# Editing a minibinder against a bacterial amidohydrolase

The target is N-acyl-L-amino acid amidohydrolase from Bacillales, possibly a single domain of it: MTDRFQLAYEKEQDMIETRRYLHQYPELSFQEKHTHDYIVERLQKLNFQIDAHVGQNGILARISGEEPGPTIALRADFDALPIEDLKDVPYRSKVPGVMHACGHDGHTSILLTVAELLHAHQSELKGTVVLIFQYGEELTPGGAQEMIADNALMGVDKIYGNHLWTGYPTGTIHTRPRAYDGTAR

The starting binder has 66 residues: QFDFDDDDNVFIFELYVFYKKDGGGLRMTRYIFSFPYDDDDDDDDKALARVALIMYLPVMYTLKNY

The site has two parts. The binder's first strand pairs with the target's backbone from Ile159 to Gly167. Its helix lies across a hydrophobic target surface that includes Leu74, Ile110 and Leu117, with Arg19 and Arg20 at one end and Glu124 at the other.

All structures and binding effects here are computed, not measured. Each candidate is compared with the baseline, the best design so far.

## Phe2→Tyr

Does a hydroxyl in the binder's opening loop matter?

Result: Predicted affinity is about the same, so the baseline stays. Phe2 has no stable target contact, and tyrosine only grazes the target's Thr170.

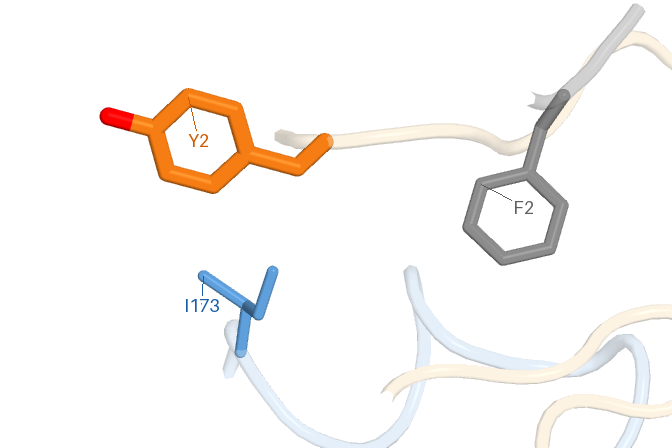
Phe2→Tyr near target Ile173, with the old binder overlaid on the new pose (old side chain gray, new orange, target blue). In every panel, a dashed line is a polar contact in that particular model; the text counts only contacts that most of the models share.

## Asp45→Glu + Val51→Ala + Tyr56→Phe

What do three conservative helix edits do?

Result: Predicted affinity increases, and all three are kept. The longer Glu45 retains salt bridges to the target's Arg19 and Arg20 and adds packing against Arg20. Ala51 still meets target Ile110, while Phe56 adds target His121 to its largely hydrophobic surroundings. No edit can be credited alone.

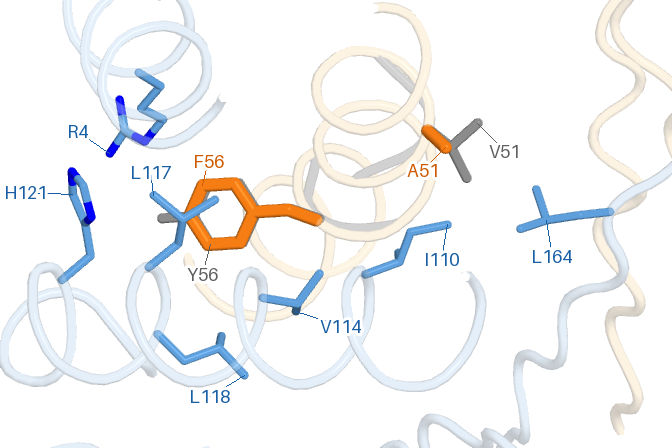
Tyr56→Phe and Val51→Ala with target Ile110, Leu117, Leu118 and His121.

## Val17→Ala + Thr29→Glu + Ser34→Arg + Ala49→Phe

What if two strands and the helix change together?

Result: The candidate ranks higher and becomes the baseline. Ala49 touched the target's Tyr9 and Glu12; phenylalanine spreads across Ala8, Lys11, Glu12 and Met15. That coverage may contribute, though it is not tested separately. Ala17 still meets target Tyr160, while Glu29 and Arg34 make no lasting contact.

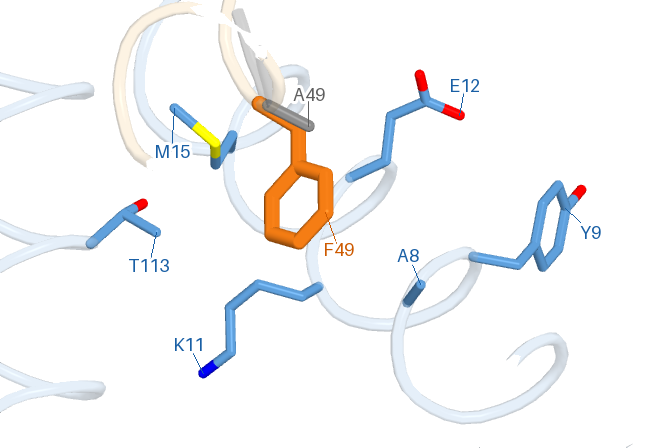
Ala49→Phe with target Ala8, Lys11, Glu12 and Met15.

## Phe13→Tyr

How does a hydroxyl fare on the pairing strand?

Result: Predicted affinity is higher, and Tyr13 carries forward. The ring still rests against the target's Asn162 and Leu164, and a new hydrogen bond to Asn162 plausibly explains the gain.

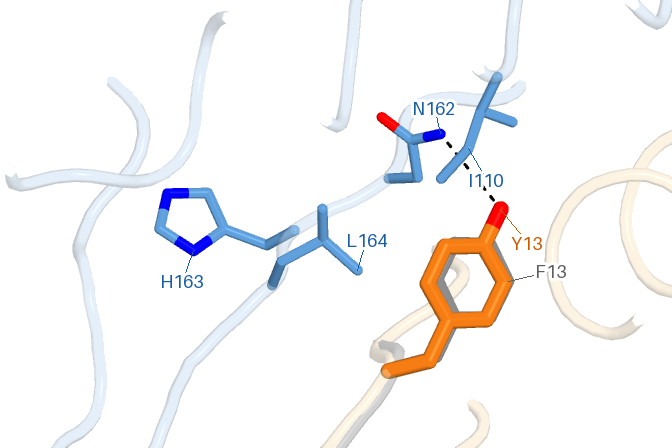
Phe13→Tyr beside target Asn162 and Leu164.

## Phe11→Tyr + Asp44→Leu + Leu48→Tyr

What about another strand tyrosine, with bulkier residues early in the helix?

Result: This combination ranks higher and is adopted. Tyr48 keeps leucine's contacts with the target's Arg19 and Ile110, trading Met15 for Gly106 and Leu164. Phe11 only brushed target Trp165, whereas Tyr11 settles against Leu164 and Thr166. Leu44 makes light contact. Together, the edits may bury target Leu164 better.

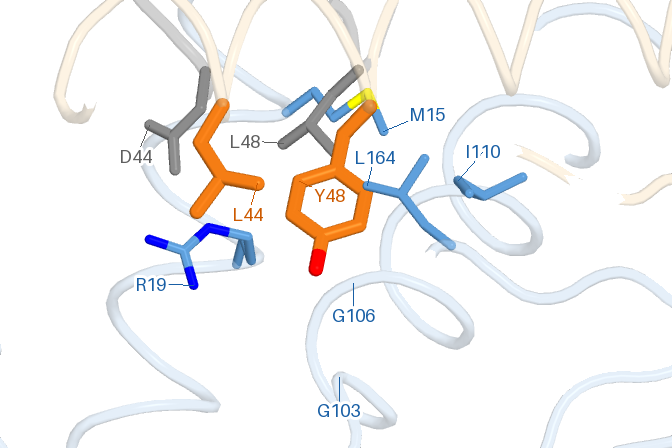
Leu48→Tyr and Asp44→Leu with target Arg19, Gly106, Ile110 and Leu164.

## Glu45→Gln + Phe49→Tyr + Leu63→Val

How does the helix respond to three similar-looking side chains?

Result: Predicted affinity decreases sharply, and the baseline stands. Neutral Gln45 loses the salt bridges to the target's Arg19 and Arg20, and Tyr49 leaves target Lys11 and Met15. Leu63 nestled among target Pro70, Ile72 and Leu125, but the shorter valine scarcely reaches Pro70. Any of these losses could matter.

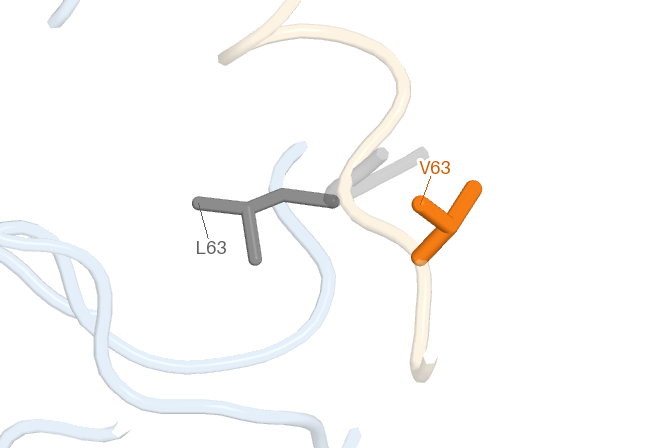
Leu63→Val, with the old binder overlaid on the new pose and no target residue close enough to draw.

## Val10→Ser

Does polarity matter where the pairing strand begins?

Result: The ranking is essentially unchanged, so Val10 remains. Its backbone hydrogen bond to the target's Gly167 disappears with serine, suggesting that this end of the pairing contributes little.

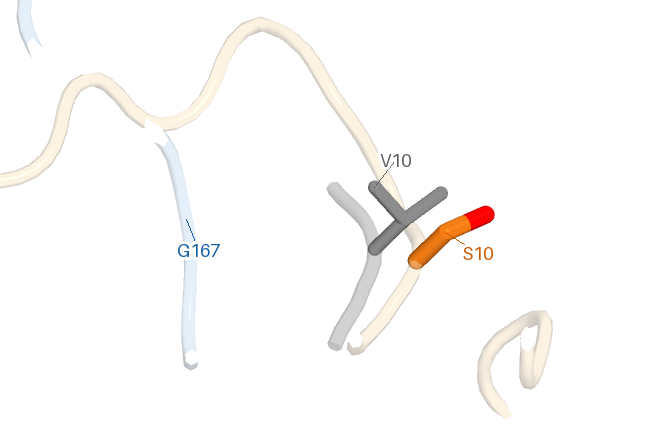
Val10→Ser near target Gly167.

## Lys64→Glu

What does reversing a charge at the helix's far end do?

Result: Predicted affinity is lower, and Lys64 stays. A salt bridge to the target's Glu124 gives way to one with Arg4. Nearby, binder Met60 and Leu63 lose contact with target His121 and Leu125, respectively, so switching partners may disturb the packing.

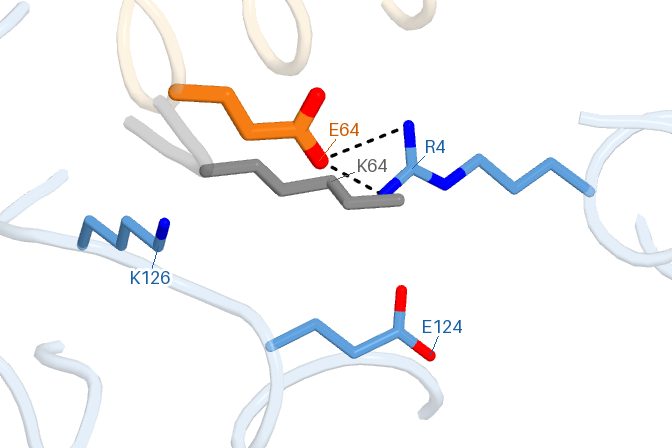
Lys64→Glu with target Arg4, Glu124 and Lys126.

## Ile12→Trp + Arg34→Val + Tyr66→Ile

What comes of hydrophobic replacements in two strands and the tail?

Result: The candidate ranks far lower and is dropped. Trp12 retains the contacts with target Trp165 and adds a hydrogen bond to the Gly167 backbone, while contacts at the other edited positions are unchanged. The binder shifts and its Val59 leaves target Tyr160, but the contacts do not clearly explain so large a fall.

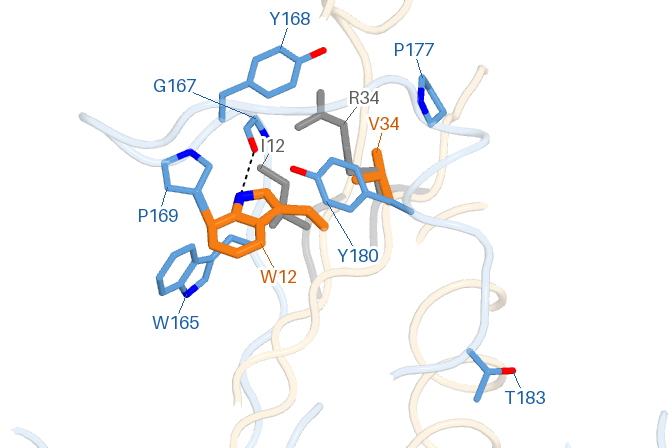
Ile12→Trp and Arg34→Val with target Trp165, Gly167 and Tyr180.

## Asp8→Tyr + Tyr16→Gln + Phe35→Trp + Glu45→Tyr

What if aromatic rings are redistributed over loop, strands and helix?

Result: Predicted affinity is much lower, so none is kept. Tyr45 cannot form the arginine salt bridges. Gln16 holds the backbone bond to target Gly161 but loses the ring's packing there and on Asn162. Tyr8 and Trp35 give up target Thr170 and Leu164, respectively, and the binder shifts, leaving no single culprit.

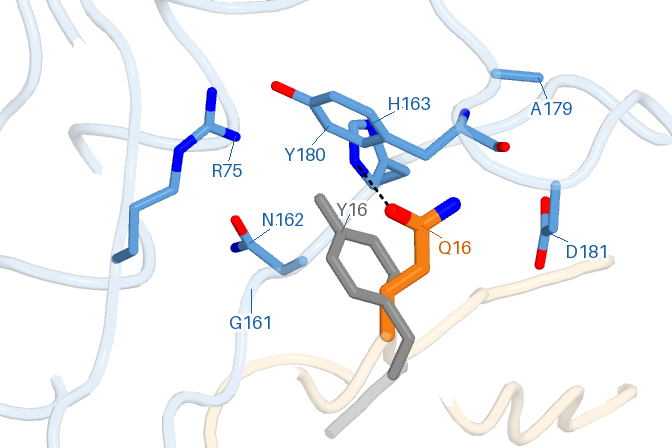
Tyr16→Gln with target Gly161, Asn162 and His163.

## Tyr48→Trp

How does a larger ring fare at this helix position?

Result: Predicted affinity decreases steeply, and Tyr48 stays. Tryptophan still meets the target's Arg19, Gly106 and Leu164 but loses Ile110, and binder Phe35 comes away from Leu164. Both leucine and tyrosine reached Ile110, which suggests that the double ring has an unsuitable shape.

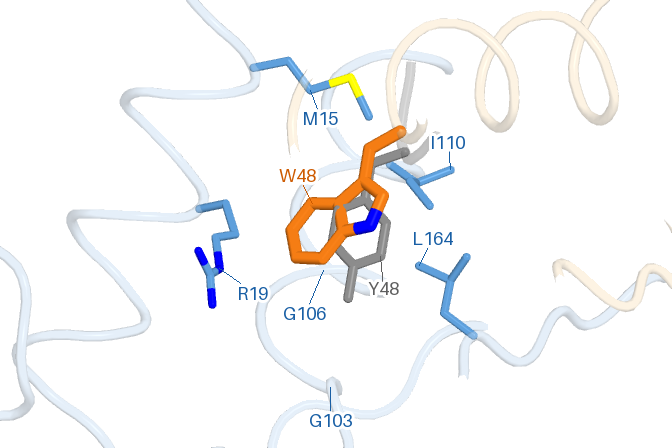
Tyr48→Trp among target Arg19, Gly106, Ile110 and Leu164.

## Tyr16→Ser + Ala17→Ser + Glu45→Lys + Met55→Gln

What happens with a more polar strand and helix, plus a charge reversal?

Result: This design ranks far lower and is set aside. Met55 sat against the target's Leu74, Val114 and Asn162; polar glutamine only skims that mostly greasy patch. Lys45 loses the salt bridges and brings positive charge toward the target's arginines. Both serines shed packing, and the binder moves.

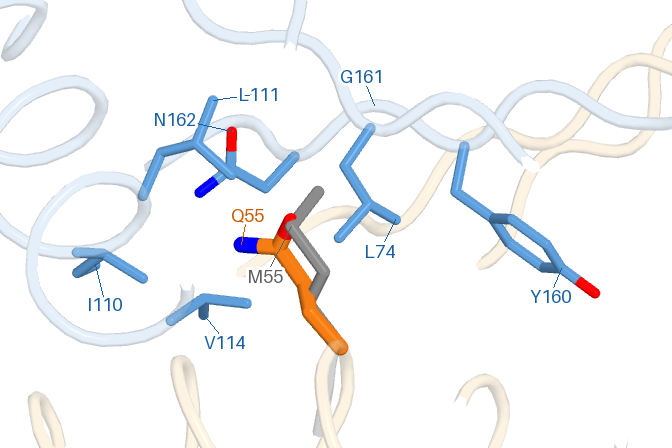
Met55→Gln with target Leu74, Val114 and Asn162.

## Ala17→Arg

What does a long, positive side chain do on the pairing strand?

Result: Predicted affinity decreases, leaving Ala17 in place. Alanine touched the target's Lys158 and Tyr160. Arginine keeps Tyr160 but puts its charge near Lys158, making repulsion a likely cause.

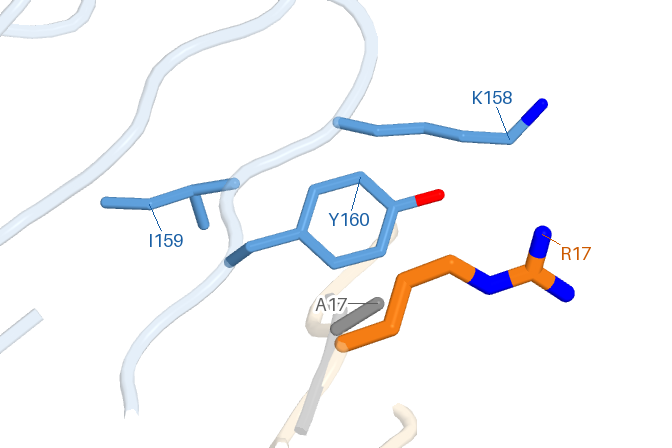
Ala17→Arg beside target Lys158 and Tyr160.

## Asp8→Phe + Phe35→Tyr + Asp41→Ala + Phe49→Lys

What if two loop acids go, while a strand and the helix gain polar groups?

Result: The candidate ranks much lower, and the baseline holds. Lys49 forms a salt bridge with the target's Glu12 but lacks the ring's contacts with Lys11 and Met15. Phe8 loses the hydrogen bond to target Thr170, Tyr35 leaves target Leu164, and Ala41 drops only faint contacts. The new bridge apparently cannot offset the combined losses.

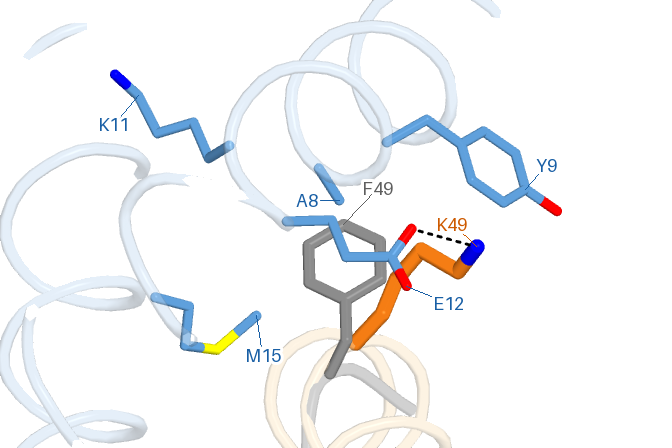
Phe49→Lys with target Lys11, Glu12 and Met15.

## Pro58→Phe

What follows from exchanging a proline within the helix for an aromatic residue?

Result: Predicted affinity increases, and Phe58 joins the baseline. Proline hardly reached the target's Tyr160, whereas phenylalanine lies against it. Binder Glu29 also gains a salt bridge to target Lys158. Removing proline may help the helix too, since it cannot donate a backbone hydrogen bond.

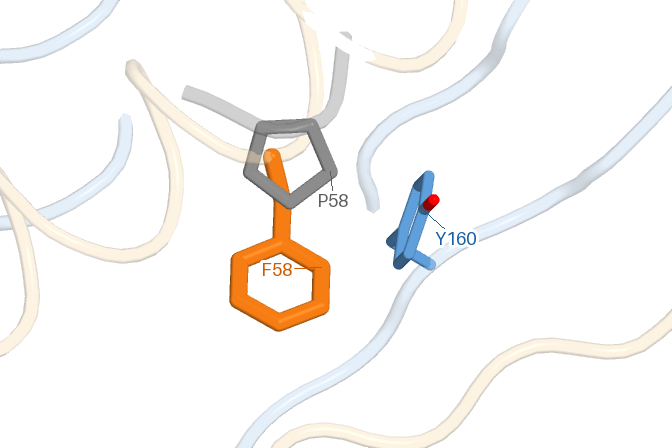
Pro58→Phe beside target Tyr160.

## Ala52→Asp + Phe56→Val + Leu63→Trp

How does the helix's contact face take an acid and two size changes?

Result: Predicted affinity is far lower, and the edits are discarded. Asp52 keeps alanine's target neighbors, placing a charge against nonpolar Met15 and Ile110. Val56 loses target Leu118 and His121, and Trp63 retains only Leu125 of leucine's target partners. Each could plausibly hurt.

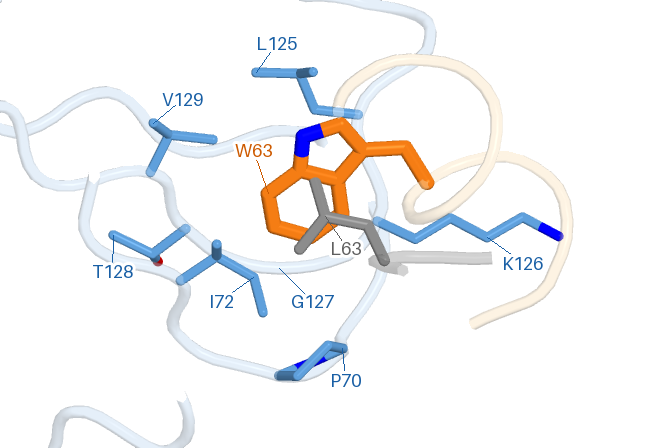
Leu63→Trp with target Pro70, Ile72 and Leu125.

## The final design

The best design is the one completed by Pro58→Phe: QFDFDDDDNVYIYELYAFYKKDGGGLRMERYIFRFPYDDDDDDLEKAYFRAALIMFLFVMYTLKNY

It carries Phe11→Tyr + Phe13→Tyr + Val17→Ala + Thr29→Glu + Ser34→Arg + Asp44→Leu + Asp45→Glu + Leu48→Tyr + Ala49→Phe + Val51→Ala + Tyr56→Phe + Pro58→Phe. Its predicted affinity is far higher than the starting binder's, and its interface is modelled with confidence.

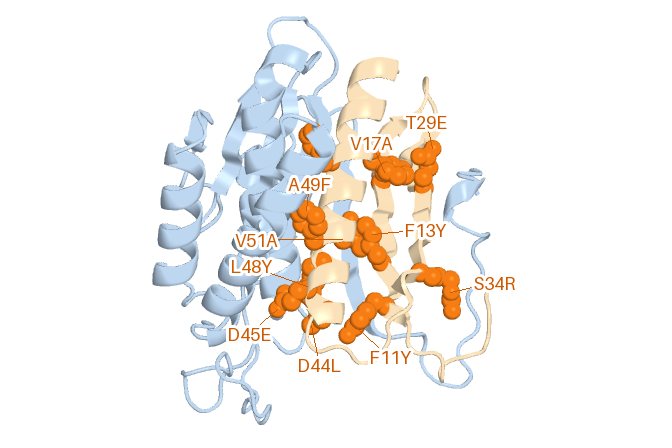
The final complex, with the target pale blue, the binder pale orange and side chains that differ from the start as orange spheres.

## What this target wants

The predictions favor a paired strand beside a helix with a close-fitting hydrophobic face. Single edits support binder Tyr13 near target Asn162, although its hydrogen bond is absent from the final model, and binder Phe58 against target Tyr160. They also favor tyrosine over tryptophan at binder position 48, alanine over arginine at 17, and lysine over glutamate at 64.

Grouped edits point, less certainly, to an acid at binder position 45 facing the target's arginines, aromatic rings at 11, 16, 49 and 56, a small nonpolar residue at 52, methionine at 55 and leucine at 63.

The predictions disfavor positive charge near the target's Lys158, Arg19 or Arg20, polar replacements in the middle of the helix's contact face, and bulk for its own sake: every candidate that introduces tryptophan ranks far lower.